An aspartate on one helix of the target, a peptidase M48 domain-containing protein from Paenibacillus, sat ringed by a lysine, a threonine and an arginine from the starting nanobody. All structures and binding outcomes described here were predicted by computation, and none was measured.

Target sequence: MNRTIAKQIFGELVARTGSLVTVSIRGRFPGGRNVGGKYSMNDHCITMYLDEIKKQCLNIFGSLERYEEVLGIVFAHELGHSADIHLAALSDRYDMCEDELERKKIALLIEENAWHYAEEILTEADQSVLQTMIYVSLQSYREAIAQDIA

Starting nanobody: DVQLVESGGGLVQAGGSLRVSCAASGRTSSIFAMGWFRQAPGKEREFVAAIKWRTGRTYYADSVKGRFTISRDSAKNTVYLQMNSLKPEDTAVYYCAADNSIYFLLDPNMDGAEYWGQGTQVTVSS

Backbone model:
Amino acid sequence: MNRTIAKQIFGELVARTGSLVTVSIRGRFPGGRNVGGKYSMNDHCITMYLDEIKKQCLNIFGSLERYEEVLGIVFAHELGHSADIHLAALSDRYDMCEDELERKKIALLIEENAWHYAEEILTEADQSVLQTMIYVSLQSYREAIAQDIA
Amino acid sequence: DVQLVESGGGLVQAGGSLRVSCAASGRTSSIFAMGWFRQAPGKEREFVAAIKWRTGRTYYADSVKGRFTISRDSAKNTVYLQMNSLKPEDTAVYYCAADNSIYFLLDPNMDGAEYWGQGTQVTVSS
Repeated sequence: MNRTIAKQIFGELVARTGSLVTVSIRGRFPGGRNVGGKYSMNDHCITMYLDEIKKQCLNIFGSLERYEEVLGIVFAHELGHSADIHLAALSDRYDMCEDELERKKIALLIEENAWHYAEEILTEADQSVLQTMIYVSLQSYREAIAQDIA
Repeated sequence: DVQLVESGGGLVQAGGSLRVSCAASGRTSSIFAMGWFRQAPGKEREFVAAIKWRTGRTYYADSVKGRFTISRDSAKNTVYLQMNSLKPEDTAVYYCAADNSIYFLLDPNMDGAEYWGQGTQVTVSS
């Protein structure tokens, strides 16, 4: 994995936003799921999993042609978590809630907040690529809620 | 970094009880959740139980609900797993795990946990 390009992309977004996050770059997500990045609230640290992001790019777009765009989009999403001033309170609400449907709604809201932030900072992003990533990311959350309402 | 050390494993007869502990040290203020996994010979490691550090919310695998209880002692940075009504099928190495990210909030299985202990053997004989 060529980490130099990823470091440049992430560093430019950190500088653009004035964020104080630290960034860790890894290959594979530990565990069996395809997770491109995660945000550690207590450490204020974003970890990016470049092999997983390549898999996402291939699965969604059919090639790695858009890989650098996808890197920036996934990182902007994690920056969104890092900038969400309501995240701790939403986490508490999620933990204290007994209603499974309400927990699913809170989980969706957390992800929507992060994507709203990503949309705001990625002013020059290809909207077709960005909106596709948002849709794919949120699809399972929205489907889980729709099933419970029906 | 966080270091996790399990203790309390051993041999117990079916129907018996055992309590395992996991002490966390180092950068413990970064811990968001802690939990237990287990791995029997020839099987994949499976989720057992987890606890959210700040709120105390607990999660259990269906196979242990009603028999196992996870708890914490915040002053000692220690998580416990009380295992009652033990069965031979519970025989495994039990691993402590800890994670510092909100990812665990949205998926309590902790399979992406950043920190892991070396494990403690629990053997249940018939």

With each chain numbered sequentially, rather than by an antibody scheme, that aspartate was target D95, and its partners were K52, T55 and R57 in the binder's CDR2 loop. CDR1 lay against target M41 and N42, while CDR3 followed the strand at target K38 to S40 and reached across to target Y94 and A107. Each candidate was built on the reference, the best design so far, and compared with it. Residues belong to the binder unless marked as the target's.

## Candidate 1: position 32

F32→Y left predicted binding essentially unchanged, and the starting design remained the reference. The tyrosine kept the ring's contact with target M41 and added a hydrogen bond to target S91. I102 lost its own contact with that methionine, which may have offset the gain.

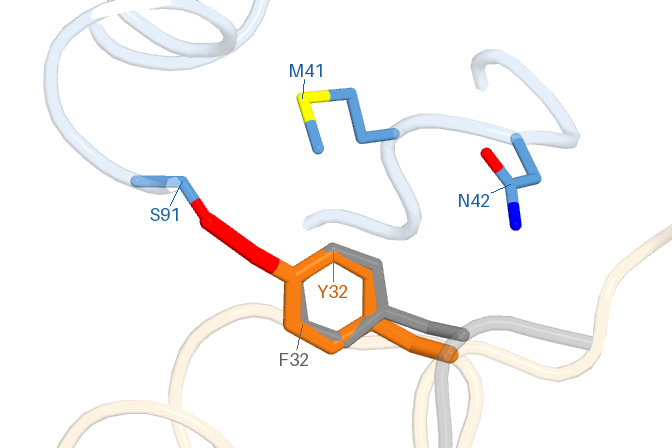
F32→Y is shown with the old side chain in gray, the new one in orange, and target M41, N42 and S91 in blue. In every panel, a dashed line is a polar contact in that particular model; only those that persist from model to model count as bonds in the text.

## Candidate 2: positions 55 and 106

With T55→V and L106→R, the nanobody was expected to be a stronger binder, and it became the reference. Valine still rested against target D95 and M96 but gave up threonine's hydrogen bond to the aspartate. In CDR3, the longer arginine retained leucine's contact with target A107 and reached target Y141, donating a hydrogen bond. Further bonds joined Y59 to target R103 and the D111 backbone to target G31. Neither substitution was tested alone.

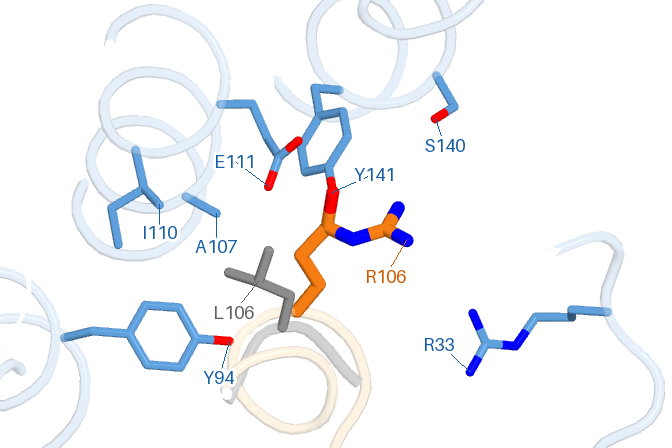
L106→R is shown among target Y94, A107, S140 and Y141.

## Candidate 3: positions 101 and 111

The predicted effect of S101→R with D111→S was strongly negative, and the nanobody could no longer be placed reliably. S101 had lain against target K38, and D111 had formed a salt bridge with target R33. Adding a positive charge and removing a negative one plausibly suited this basic patch poorly.

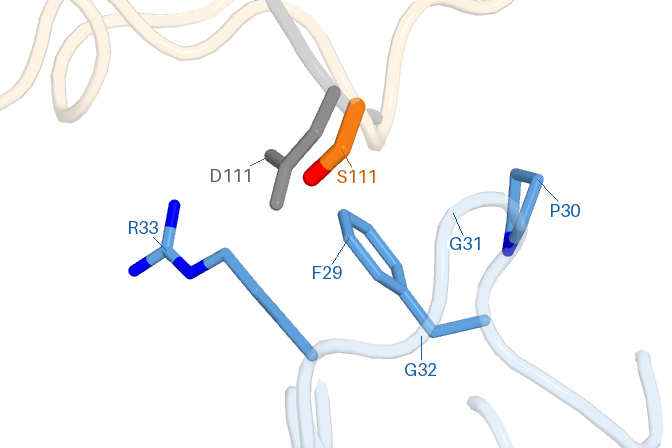
D111→S appears beside the target loop from F29 to R33.

## Candidate 4: position 113

A113→L was expected to give a weaker binder. Alanine and leucine alike only grazed target P30, so the larger side chain gained nothing there. Nearby D111 settled against target R33 but lost its backbone bond to target G31, suggesting an unfavorable shift in CDR3.

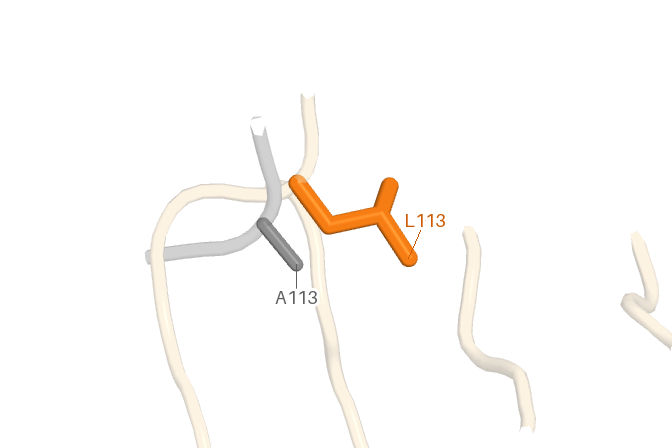
A113→L is shown with no target residue near enough to draw.

## Candidate 5: positions 32 and 57

Combining F32→Y with R57→N had a negative predicted effect. Y32 traded contact with target M41 for hydrogen bonds to target S91 and D95. R57 had bonded to the backbones of target D95 and C97, but the shorter asparagine reached only the former, and Y59 lost its bond to target R103. Since F32→Y alone had been neutral on the earlier reference, losing the arginine was the likelier cause.

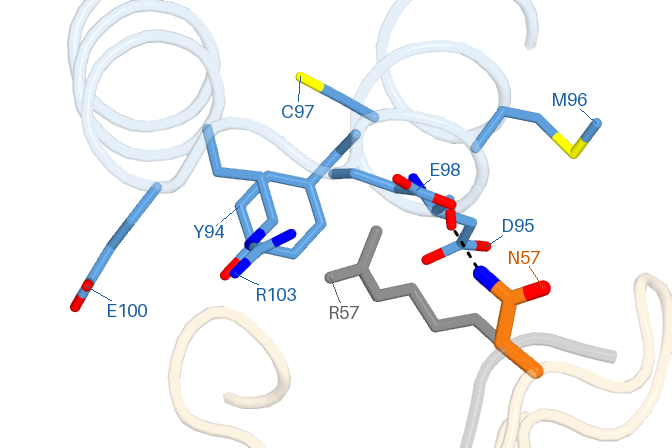
R57→N is drawn with target D95, C97, E98 and R103.

## Candidate 6: position 30

A weaker binder was expected from S30→R. This CDR1 serine had only skimmed target N42 and D43, whereas the arginine bonded to the first through its backbone and leaned on the second. However, the salt bridges from R27 to target D43 and from D111 to target R33 disappeared, as did the D111 bond to target G31. The new arginine may have displaced an existing partner of the target's aspartate.

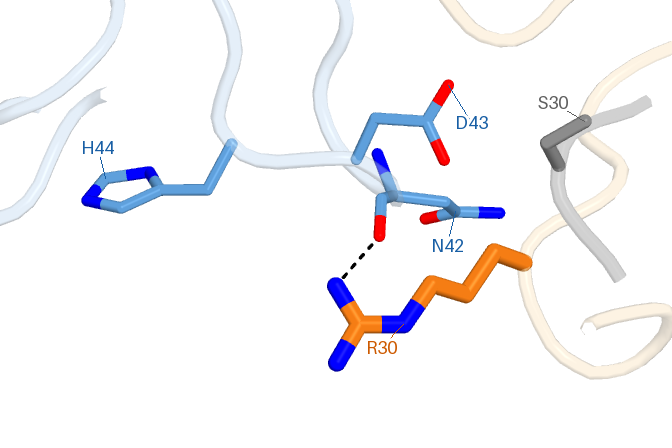
S30→R appears next to target N42, D43 and H44.

## Candidate 7: positions 31 and 100

Together, I31→L and N100→R had a neutral predicted effect and were not kept. Leucine preserved the backbone bond to target N42. Arginine turned a hydrogen bond with target D43 into a salt bridge, but the backbone bond to target S40 was lost, along with the D111 bonds to target G31 and R33. Gains and losses apparently cancelled.

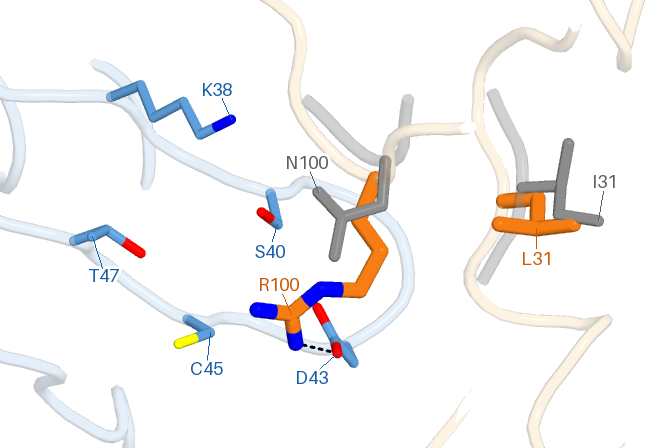
N100→R and I31→L are shown with target K38, S40 and D43.

## Candidate 8: positions 29 and 57

The candidate carrying S29→N and R57→N was expected to be a much weaker binder, and its modelled placement was uncertain. S29 had made only glancing contact with target N42, while R57 had held the backbone at target D95 and C97. This again suggested a need for the arginine, although the old contacts did not explain why the decline exceeded that of candidate 5.

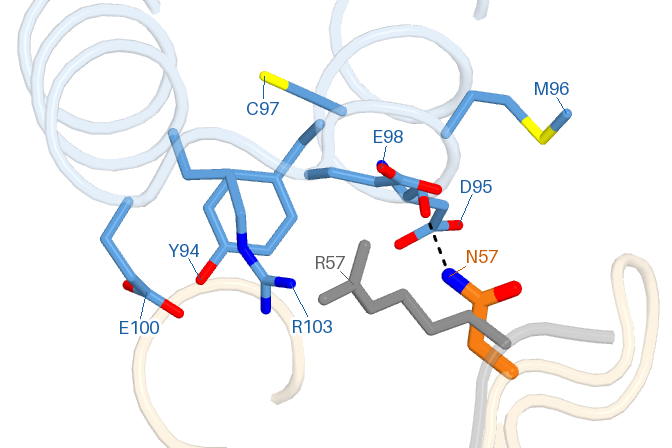
R57→N is seen beside the target segment from Y94 to E98.

## Candidate 9: position 105

L105→V made no appreciable difference to predicted binding, so leucine stayed. Valine kept both the side-chain contact and the backbone bond with target Y94, and touched target A107 instead of target S91. This helical surface seemed to accept either aliphatic residue.

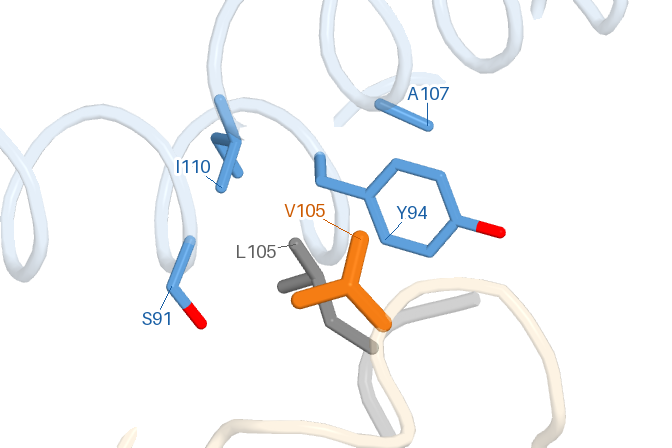
L105→V is shown among target S91, Y94, A107 and I110.

## Candidate 10: positions 101 and 102

For S101→P with I102→S, the predicted effect was strongly negative, and no dependable complex emerged. I102 had paired its backbone with target Y39 and set its side chain against target M41 and L87. Proline restricts backbone geometry and serine offers little hydrophobic surface, so either could have undone this arrangement.

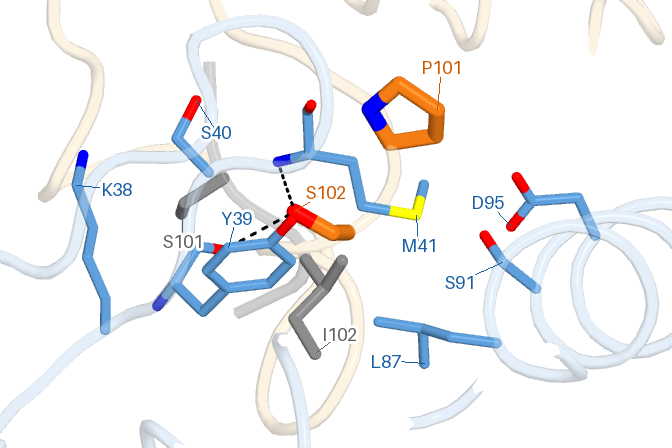
S101→P and I102→S appear with target K38, Y39, M41 and L87.

## Candidate 11: position 103

Y103→R had a negative predicted effect. The tyrosine ring had rested against target R33 and V35. Arginine still touched the valine but brought positive charge close to target R33 and K38. D99 lost its salt bridge to that lysine, and D111 left target G31. Charge repulsion was a reasonable explanation.

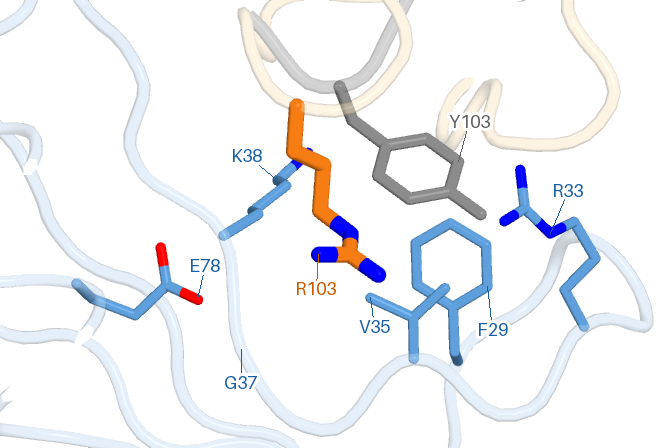
Y103→R is drawn with target F29, R33, V35 and K38.

## Candidate 12: positions 101 and 106

With S101→F and R106→S, the nanobody was expected to bind about as well as the reference, which was retained. Phenylalanine lay against target K38 as serine had. S106 gave up target A107 and Y141 but made a backbone bond to target Y94. Either the arginine was dispensable or the phenylalanine compensated for its loss.

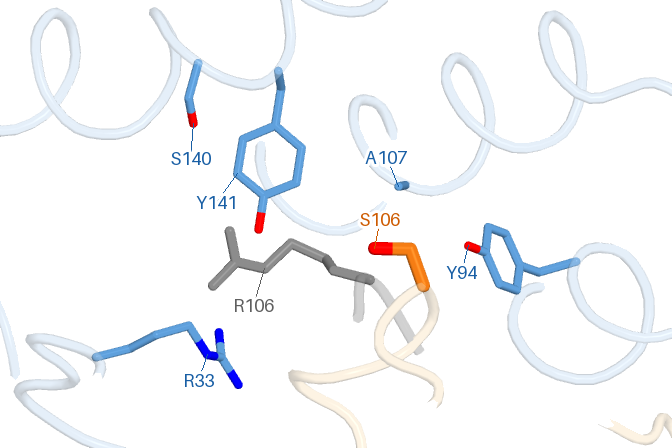
R106→S is shown near target Y94, A107 and Y141.

## Candidate 13: positions 29 and 52

S29→A and K52→Q were expected to yield a far weaker binder, for which no trustworthy binding orientation was found. S29 had merely brushed target N42, but K52 had formed a salt bridge with target D95 that neutral glutamine could not reproduce. The lost charge was a plausible cause, yet position 29 could not be excused, since both candidates that altered it fell sharply.

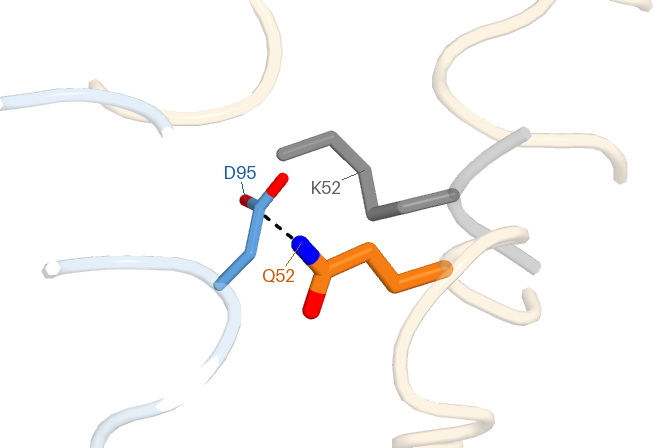
K52→Q appears beside target D95.

## Candidate 14: positions 55 and 112

The predicted effect was negative when V55→Y accompanied G112→H. Tyrosine left target D95 and M96 to bond with target D92, and histidine leaned on target F29 where glycine had made only light contact. Despite some gains elsewhere, hydrogen bonds from Y59, N100 and D111 to target R103, D43 and G31, respectively, were lost. The added bulk may have shifted both loops.

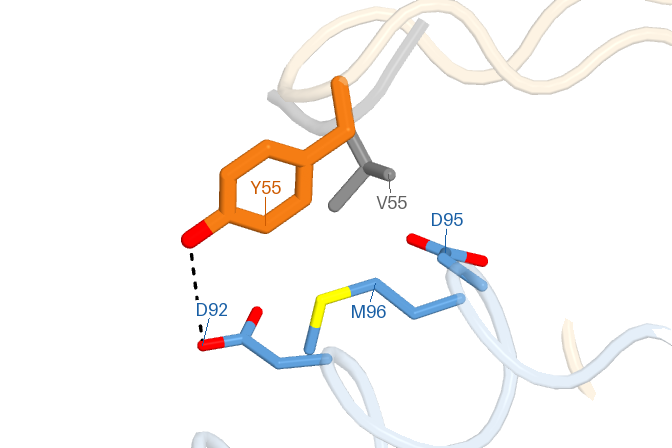
V55→Y is drawn with target D92, D95 and M96.

## Candidate 15: positions 55 and 109

V55→T with N109→D had a positive predicted effect, and this candidate became the reference. Restoring threonine recovered the hydrogen bond to target D95, and D111 gained one to the backbone of target R33. Neither residue at 109 made a persistent contact, though a negative charge may have suited the target's basic loop. The contributions of the two substitutions could not be separated.

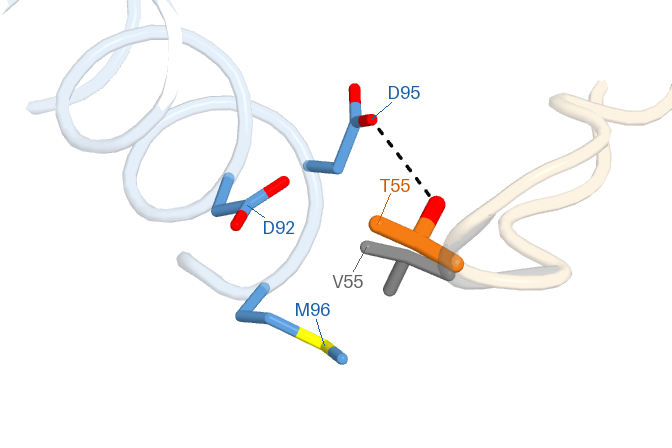
V55→T is shown against target D92, D95 and M96.

## Candidate 16: positions 59 and 106

Y59→Q and R106→D were expected to produce a weaker binder. Glutamine lost tyrosine's light contact with target Y94 and D95, and nearby R57 released the backbone of target C97. The hydrogen bond from position 106 moved from target S140 to target Y94. Either a less supported CDR2 or the charge reversal in CDR3 could have been responsible.

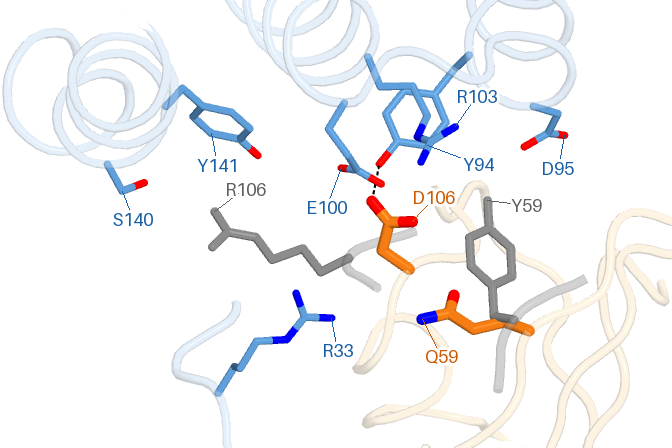
R106→D and Y59→Q appear with target Y94, D95, R103 and S140.

## Candidate 17: position 101

For S101→T, the predicted effect was negative. Threonine kept serine's contact with target K38, added a hydrogen bond to it and also touched target S40. These gains did not explain the outcome, and size alone was an unlikely cause, because phenylalanine had been tolerated in candidate 12.

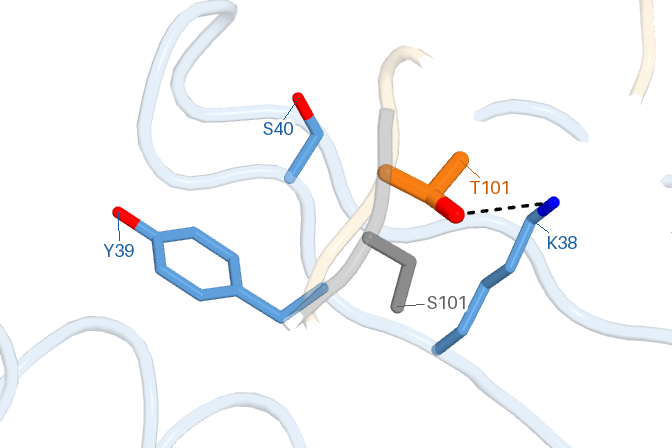
S101→T is shown along target K38, Y39 and S40.

## Candidate 18: position 33

A33→V was expected to give a much stronger binder, which became the reference. Neither side chain at this CDR1 position made lasting contact with the target. Elsewhere, R57 gained a salt bridge to target E98 and S101 bonded to the backbone of target Y39, while I31, D111 and E114 lost contacts with target N42, R33 and K38, respectively. The effect was presumably indirect, perhaps through valine filling space within the nanobody and adjusting its loops.

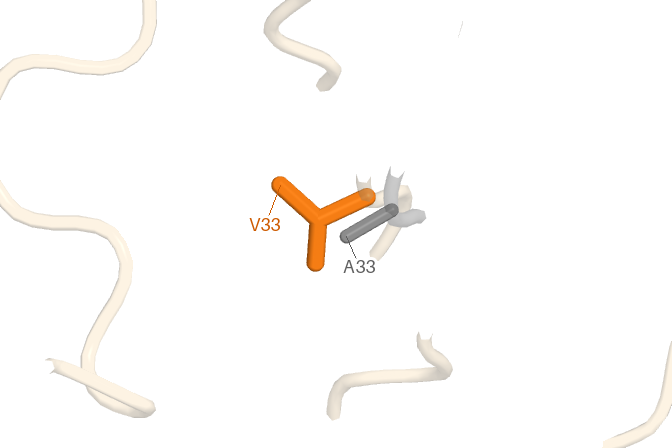
A33→V is shown without target residues, none being close enough to draw.

## The resulting design

Candidate 18 was the best design overall and was expected to be a far stronger binder than the start. It carried A33→V, L106→R and N109→D, with position 55 back at threonine. In its confidently modelled interface, R106 lay against target Y94 and Y141, and D109 formed a salt bridge with target R33.

Final nanobody: DVQLVESGGGLVQAGGSLRVSCAASGRTSSIFVMGWFRQAPGKEREFVAAIKWRTGRTYYADSVKGRFTISRDSAKNTVYLQMNSLKPEDTAVYYCAADNSIYFLRDPDMDGAEYWGQGTQVTVSS

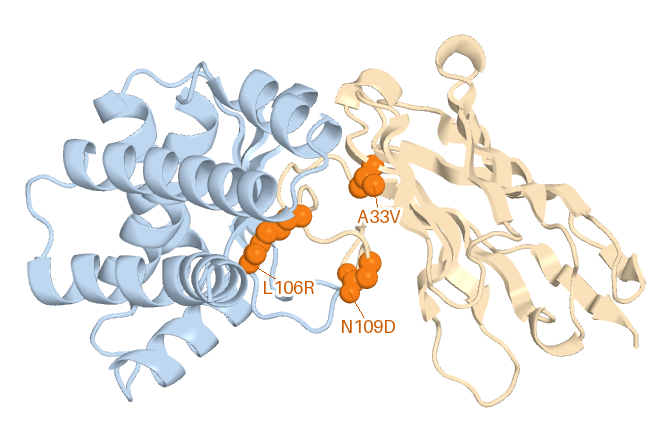
The whole final complex shows the target in pale blue, the binder in pale orange, and the side chains that differ from the start as orange spheres.

## What the target wanted

The predictions favored matching charge to two different patches. The acidic stretch at target D92, D95 and E98 suited basic R54, K52 and R57, with a small hydrogen-bonding threonine at 55. The basic patch at target R26, R33 and K38 suited acidic D99, D109 and E114, with D111 against the target's glycine-containing loop.

Between these patches, the favored designs kept serine at 101, hydrophobic I102 paired with the target strand, aromatic rings at 32 and 103, and an aliphatic residue at 105. Arginine fitted at 106, though it was not shown to be essential. Valine at 33 gave the only predicted gain traceable to a single substitution, despite making no direct contact.

The predictions argued against arginine at 30 or 103, threonine at 101 and leucine at 113. Less certainly, because the substitutions came in pairs, they disfavored replacing S29, K52, R57, Y59, I102 or D111, adding bulk at 55 and 112, placing arginine or proline at 101, and making 106 acidic. Overall, they favored keeping the existing charge pairs and backbone bonds over adding contacts at their expense.